# Fitting a nanobody to a Prevotella thioredoxin

A phenylalanine projecting from a surface loop marked this site on thioredoxin from Prevotella sp. P3-122. Around it lay serines, a cysteine and a helical face bearing arginine, glutamine and another phenylalanine. The binder was a nanobody, and each candidate was made by mutating the running best. All structures and binding effects described here were predictions from modelled interfaces, not measurements.

Target sequence: MALVMQAQRVEVRYFHGKQRCITCRSIEKCAKEVLDESFASWQKNKKIGMKVIDFSTEQGKPVAADHKVSFSSLFIVKIDKNGKETRTDLTRQGFQYAKRNPAEFKKIVKEEITKALK

Starting nanobody: QVQLVESGGGLVQAGGSLRLSCAASGATDRVLFITWFRQAPGKEREFVAAVLAFADITTYLPSVKGRFTISRDNAKNTVYLQMSSLKPEDTAVYYCGGITTSGTLKASSYDYWGQGTQVTVSS

Modelled complex:
């Protein structure tokens, strides 16, 4: 059950399949670290959360179809007071940086979450 | 702004091997996956194998798994498809495609295409 504390919130959505590669795990790890290190109070007040969706499950399949993905993907989702979603896709940057240069990926994730909070 | 050029096709007897190359040029840092597809006469273009740019993930069509190997040389921006134990049913034009964002591994999700290279497997 989602808690509504303000009209707007941010949700970090990470999608993965049955197989979990090192790079895929690095993407998830970096996203969690950014939330814990830079947005802890926002998580406590439920304005920012993270969802991990396994699209190999019956529960995850419809969510993945709605996002039109079938491989590991990361989105920063801004949800406005009317429930309208603005999705920023960081999948390419995740595969490009999360394993090789995690500091750069975490910087990108932090910047995009900050923009979404505006 | 991404160009993909396939090479390495040809005529080969059943049980034989071929190595296909897909050379990428231009704004290649925008490409998430480079993927091999194939199209037999009268059929839809079908997924064969994919490799993630900058990653160690590969995925295969079940009927080619264990016979085909996809690999990437990042220094050359080239993706290879090593085909072994070839069968007449593998006869097709082989295309490489490039996808730049998240999506599905269906042809409709791909932004860039090569011109194709013919592979013919005789019995």
């Amino acid at each position: 059950m989602a808690l509504v504390m303000q009209a707007q919130r941010v949700e970090v959505r990470y999608f993965h399949g049955k197989q979990r590669c090192i790079t895929c795990r690095s993407i998830e790890k970096c996203a969690k670290e950014v939330l814990d290190e830079s947005f802890a109070s926002w998580q406590k007040n439920k304005k920012i959360g993270m969802k991990v969706i396994d699209f190999s499950t019956e529960q995850g399949k419809p969510v993945a179809a709605d996002h039109k993905v079938s491989f590991s993907s990361l989105f920063i989702v801004k949800i406005d007071k009317n429930g309208k979603e603005t999705r920023t896709d960081l999948t390419r940057q995740g595969f490009q940086y999360a394993k090789r240069n995690p500091a750069e990926f975490k910087k990108i994730v932090k910047e995009e979450i900050t923009k979404a909070l505006k | 702004q991404v160009q993909l050029v396939e090479s390495g096709g040809g005529l080969v007897q059943a049980g034989g091997s071929l190595r296909l190359s897909c050379a990428a040029s231009g704004a290649t840092d925008r490409v998430l996956f480079i993927t091999w597809f194939r199209q037999a006469p009268g059929k839809e273009r079908e997924f064969v194998a994919a490799v993630l740019a900058f990653a160690d993930i590969t995925t295969y069509l079940p009927s080619v798994k264990g016979r085909f190997t996809i690999s990437r040389d990042n220094a050359k921006n080239t993706v290879y498809l090593q085909m072994s134990s070839l069968k007449p049913e593998d006869t097709a034009v082989y295309y490489c495609g490039g996808i730049t964002t998240s999506g599905t591994l269906k042809a409709s999700s791909y932004d860039y295409w090569g011109q194709g290279t013919q592979v013919t497997v005789s019995s």

Residues were numbered sequentially along each chain, not by an antibody scheme. Initially, the nanobody's CDR1 loop laid L32 and F33 against the target's loop phenylalanine, F71, while D29 made a backbone hydrogen bond with target R92. In CDR2, L52, F54 and I57 met target F95, Q96 and C21, respectively. In CDR3, S102 and G103 hydrogen-bonded to target D89 and S70.

## CDR3 and the target's S70 loop

The first candidate, F54Y/S102A/G103A/T104R, scored below the starting design and was set aside. It had no reliable pose, so its contacts could not be read. Alanine removed the hydroxyl of binder S102, which had bonded to target D89, and stiffened the backbone at G103, while arginine put a positive charge near target K68. Any of these, or the tyrosine in CDR2, might have contributed.

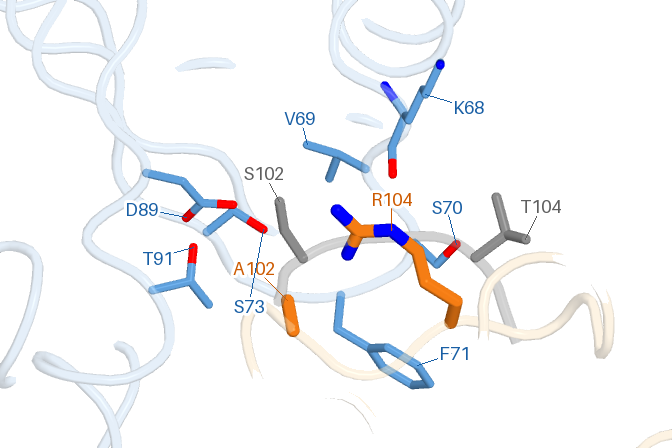
S102A and T104R near target K68, S70 and D89, with old side chains in gray, new ones in orange and target residues in blue. Each close-up shows one of several predicted models, with close polar atoms joined by dashes; the text follows the consensus of the predictions, so the two can differ.

F54N/I57V/G103W/T104Y scored above the starting design and became the running best. Binder G103 had offered only a backbone hydrogen bond to target S70, whereas tryptophan spread across target A65, K68 and V69. Binder Y104 rested on S70, which threonine had only grazed. In CDR2, N54 still met target Q96, and V57 lay against target F71 instead of C21.

The pose also shifted. Binder S102 gave up its backbone bond to target D89, paired its backbone with that of S70, touched F71 and hydrogen-bonded to S73. Binder L32 left target F71 and F95 for T91 and R92. Broader aromatic packing plausibly helped, but no single mutation could be credited.

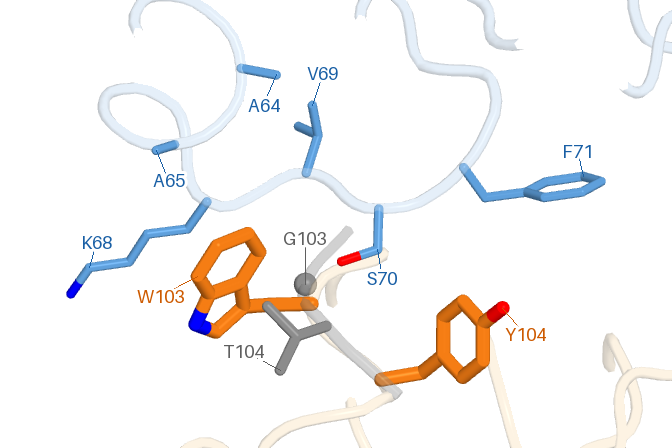
G103W and T104Y beside target A65, K68, V69 and S70.

D29V/L32S/L52A/S102Q scored far below the running best and yielded no dependable pose. Serine and alanine shortened the binder leucines that had met target T91, R92 and F95, and valine removed a negative charge near target R92. Glutamine remained polar, but may have been too long to reproduce the bonds of binder S102 to target S70 and S73.

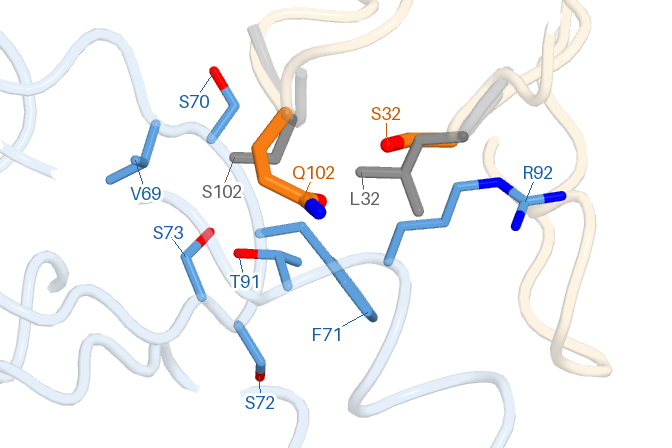
S102Q and L32S overlaid on the earlier pose, near target S70, S73, T91 and R92.

## CDR1, CDR2 and the neighboring CDR3 contacts

The single mutation A53L, in CDR2, scored above the running best and was carried forward. Neither alanine nor leucine made steady contact with the target. Elsewhere, however, binder L32 regained its contact with target F95, and binder N54 reached the same ring. The larger side chain may therefore have acted indirectly, by adjusting how the loops sat.

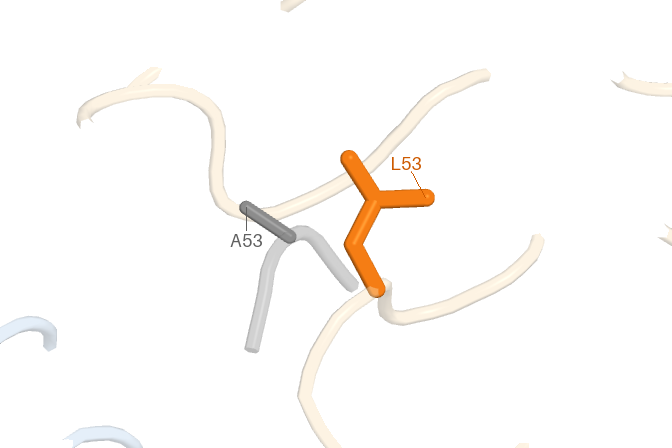
A53L, with no target residue close enough to be drawn.

With R30Y in CDR1, the candidate fell far below the running best. Binder R30 had only brushed target R92, and replacing it might have been expected to relieve repulsion between the arginines. Yet the tyrosine variant had no reliable pose, a result the contacts did not explain.

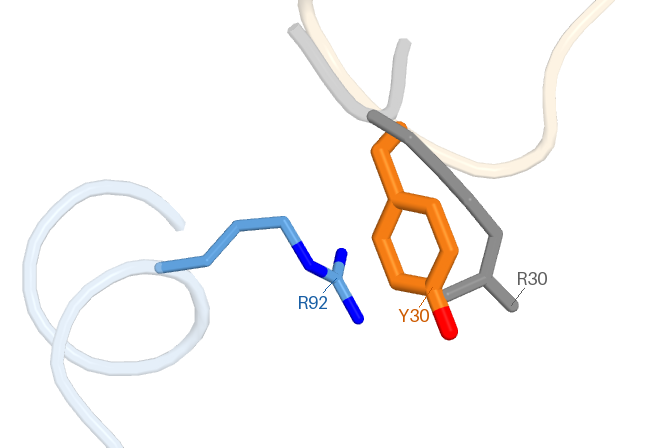
R30Y overlaid on the earlier pose, beside target R92.

V57W/S102M/W103Y/L105S also scored far below the running best, with its placement uncertain. Tryptophan added considerable bulk where binder V57 had fitted against target C21 and F71, and methionine lacked the hydroxyl for bonding to target S73. The candidate also shrank the ring at binder position 103 and made the peripheral L105 polar, so the cause remained open.

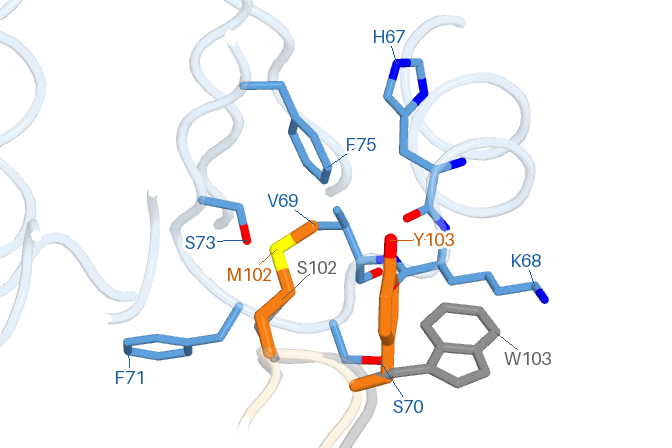
S102M and W103Y overlaid on the earlier pose, near target K68, V69, S70 and S73.

S102Y alone put the score far below the running best, and no convincing pose emerged. Binder S102 had lain against target F71, bonding to S70 through its backbone and to S73 as well. Tyrosine retained a hydroxyl but carried it at the far end of a rigid ring. The site probably required a small side chain that could hydrogen-bond close to the backbone.

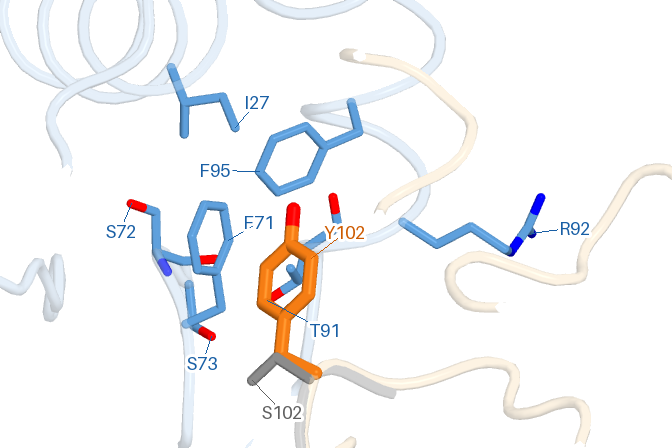
S102Y overlaid on the earlier pose, among target F71, S73, T91 and F95.

The next candidate, I34L/V57I/W103G/Y104T, scored far below the running best and could not be placed reliably. It restored the starting residues at three binder positions and altered I34, which had no steady target contact. Losing the rings that covered target A65, K68, V69, S70 and F71 was a likely cause, though the mutations were not separated.

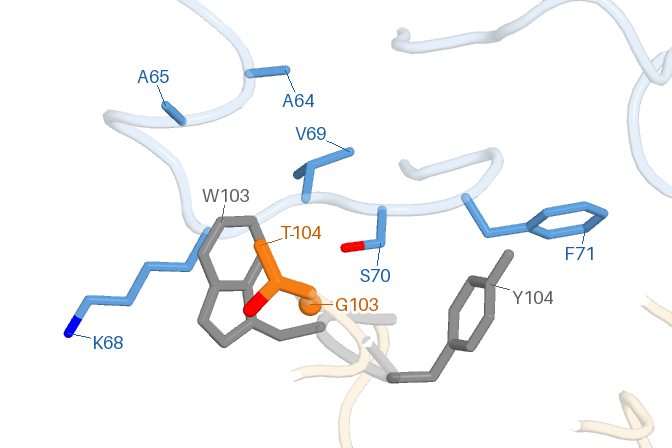
W103G and Y104T overlaid on the earlier pose, along target A65, K68, V69, S70 and F71.

For R30K/L32G/F33Y/W103D, the score was again far below the running best, and the pose was unresolved. Lysine preserved the charge at binder position 30, but glycine removed the side chain touching target F95, and tyrosine added a hydroxyl to the ring against target F71. Aspartate might in principle have paired with target K68, but it could not supply tryptophan's broad nonpolar surface.

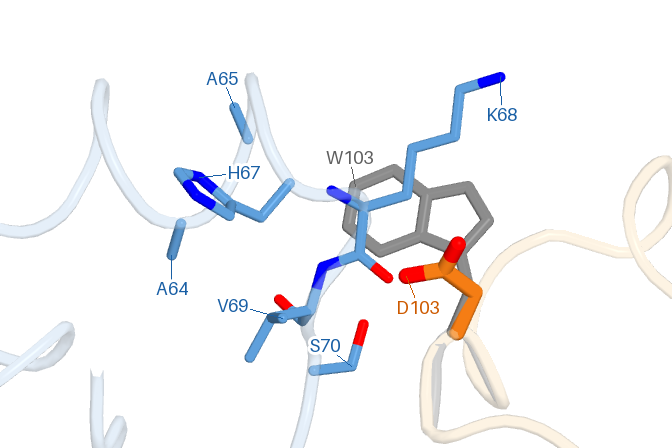
W103D overlaid on the earlier pose, near target A65, K68 and V69.

L105F, in CDR3, scored far below the running best. The binder's leucine had made only glancing contact with target S70, yet phenylalanine left no trustworthy pose. So marginal a contact did not account for the loss, and an effect on the loop's shape was only a possibility.

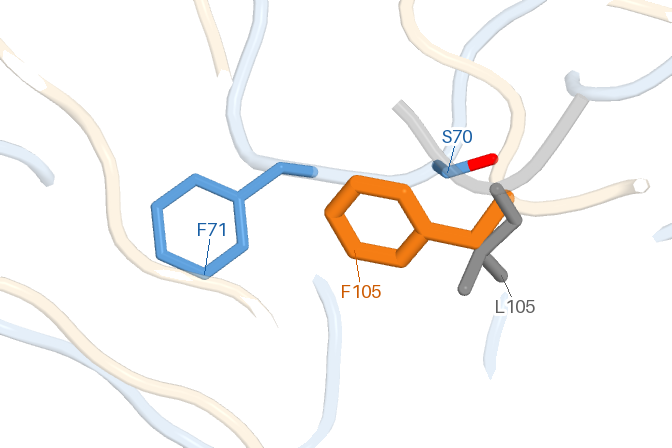
L105F near target S70 and F71.

## Packing around target F71 and F95

F33L/L52W landed far below the running best, without a settled pose. Binder F33 had rested on target F71, and binder L52 had touched both F71 and F95. Both positions stayed hydrophobic, but one lost its ring and the other gained a large one, suggesting that shape mattered as well as nonpolar character.

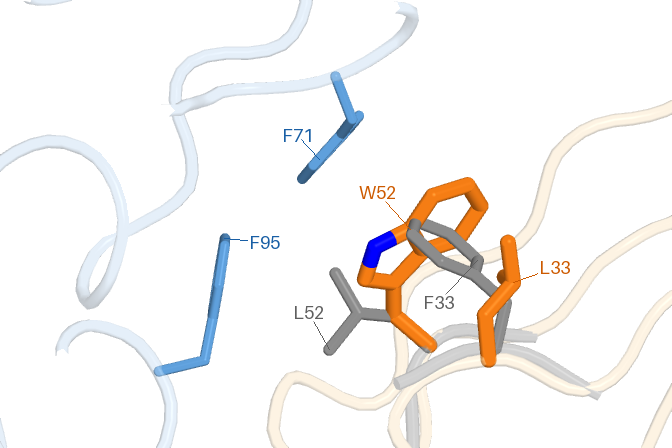
L52W and F33L overlaid on the earlier pose, beside target F71 and F95.

The candidate R30L/L32I/L52I/V57L scored far below the running best and had no credible pose. Isoleucine moved the side-chain branch closer to the backbone at binder positions 32 and 52, both of which had met target F95. Leucine lengthened position 57 beside target C21 and F71 and removed the charge at position 30. Even these largely conservative changes may together have spoiled the fit.

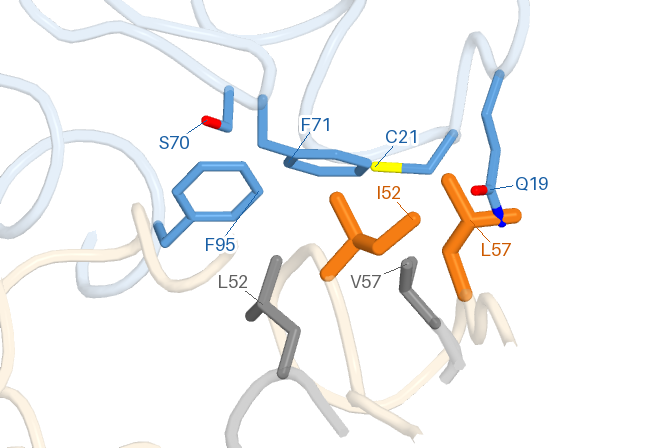
V57L and L52I overlaid on the earlier pose, near target C21, F71 and F95.

On its own, L52F scored far below the running best. A ring might have seemed a natural partner for target F71 and F95, but the variant could not be positioned with confidence. Together with the earlier candidates carrying alanine, tryptophan or isoleucine here, this suggested that leucine's particular size and branching suited the space.

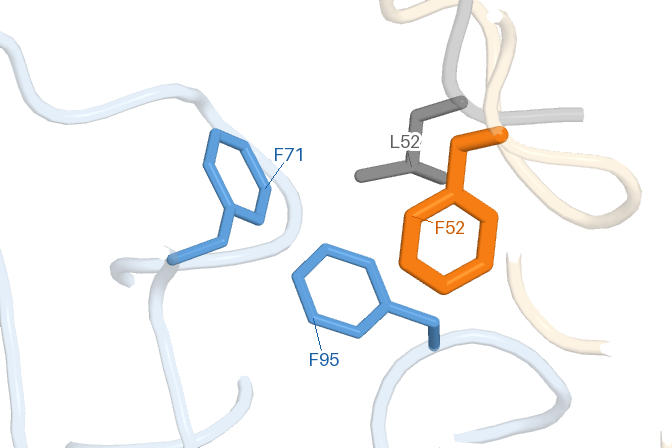
L52F beside target F71 and F95.

## The target's Q96 helix and the flanking contacts

N54Y/T58V, both in CDR2, scored far above the running best and replaced it. Binder N54 had touched target F95, whereas tyrosine lay against both F95 and Q96 and hydrogen-bonded to Q96. Binder T58 had skimmed target Q19, and valine made no steady contact. The contacts pointed to tyrosine's combination of a ring and a polar tip, although valine's share was not isolated. Y54 had also appeared in the first candidate, among different mutations, so that setback had not ruled it out.

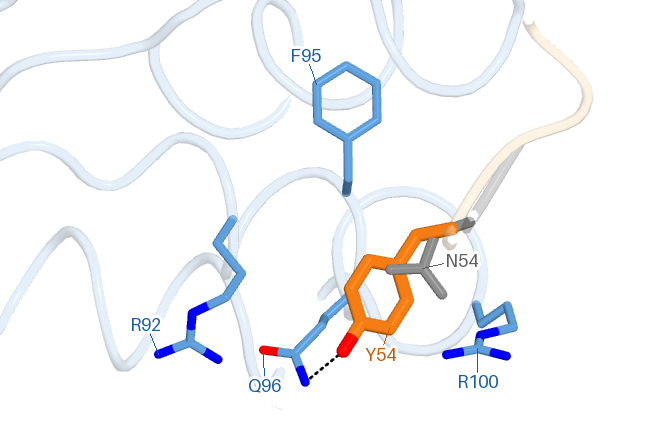
N54Y near target R92, F95, Q96 and R100.

Y104S dropped the score far below the new running best and left the pose in doubt. The binder's tyrosine had rested on target S70. Serine kept a hydroxyl but lacked the ring's surface and reach, which implied that the ring was the useful feature.

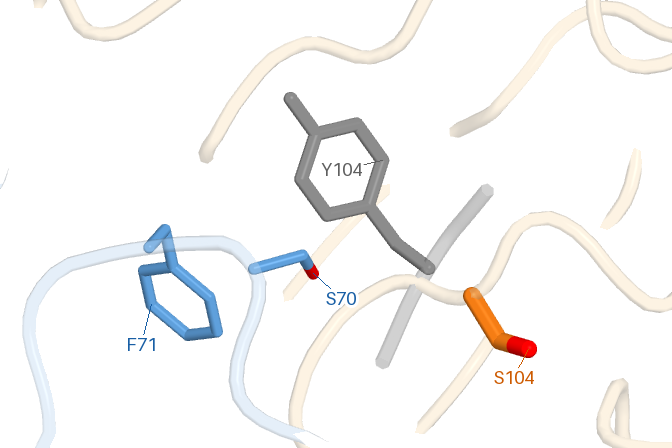
Y104S near target S70 and F71.

F33Y/Y54I scored far below the running best, again without a reliable pose. Isoleucine could not form the side-chain hydrogen bond that binder Y54 had made to target Q96, and it offered less surface to F95. Tyrosine at binder position 33 meanwhile brought a polar group toward target F71. Either could have been responsible.

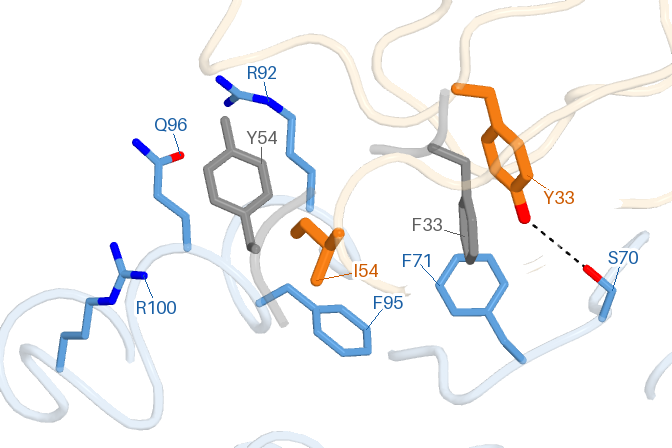
Y54I and F33Y overlaid on the earlier pose, near target F71, F95 and Q96.

With W103F, the score fell far below the running best. This time a pose was available: where the binder's tryptophan had covered target K68 and V69, phenylalanine lay against S70 and F71 and paired its backbone with that of S70. These new contacts apparently did not make up for the patch that the larger ring had reached.

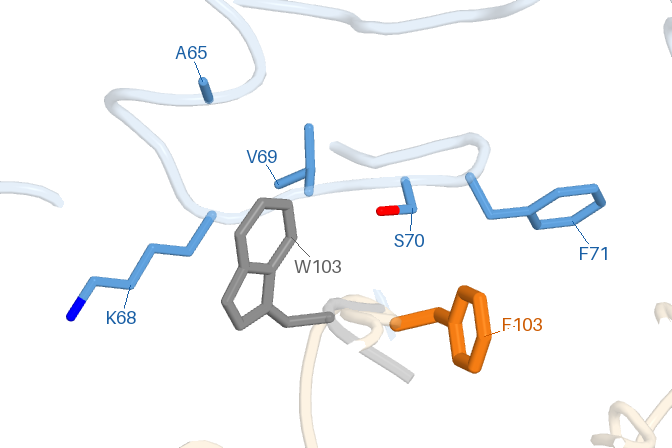
W103F near target K68, V69, S70 and F71.

V57L scored below the running best and was not kept. The binder's leucine touched target C21 and F71, just as valine had, so the contacts alone did not explain the difference. The more compact valine may simply have fitted better.

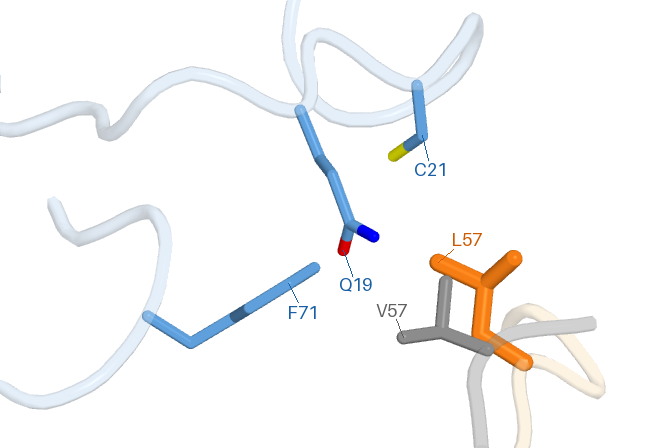
V57L beside target Q19, C21 and F71.

## The interface as a whole

The best design overall was the one produced by N54Y/T58V. Relative to the starting nanobody it carried A53L/F54Y/I57V/T58V/G103W/T104Y, and it scored far above that design, with a confidently predicted interface.

Final nanobody: QVQLVESGGGLVQAGGSLRLSCAASGATDRVLFITWFRQAPGKEREFVAAVLLYADVVTYLPSVKGRFTISRDNAKNTVYLQMSSLKPEDTAVYYCGGITTSWYLKASSYDYWGQGTQVTVSS

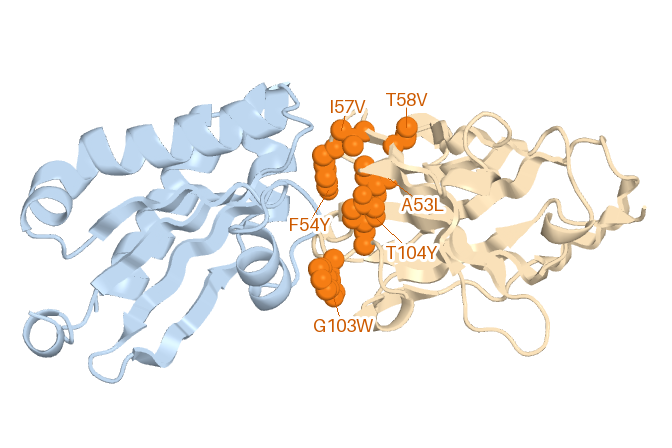
The final complex, with the target in pale blue, the binder in pale orange and side chains that differ from the start as orange spheres.

The predictions favored closely fitted nonpolar side chains around target F71 and F95, supplied by binder L32, F33, L52, A55 and V57. Along the target loop, they favored a small serine at binder position 102 to bond with S70 and S73, tryptophan at 103 to cover K68 and V69, and tyrosine at 104 to rest on S70. On the helix, the favored design used binder Y54 to pack against F95 and hydrogen-bond to Q96, while binder D29 kept its backbone bond to target R92. Leucine at binder position 53 helped without steadily touching the target.

The predictions disfavored extra bulk at binder positions 52, 57 and 102 and smaller side chains at 103 and 104. They also disfavored the aromatic replacements tried at the peripheral positions 30 and 105, even though binder R30 remained near the like charge of target R92. Large rings were favored where they could lie along the target's loop and helix, and compact side chains where they had to fit beside its phenylalanines.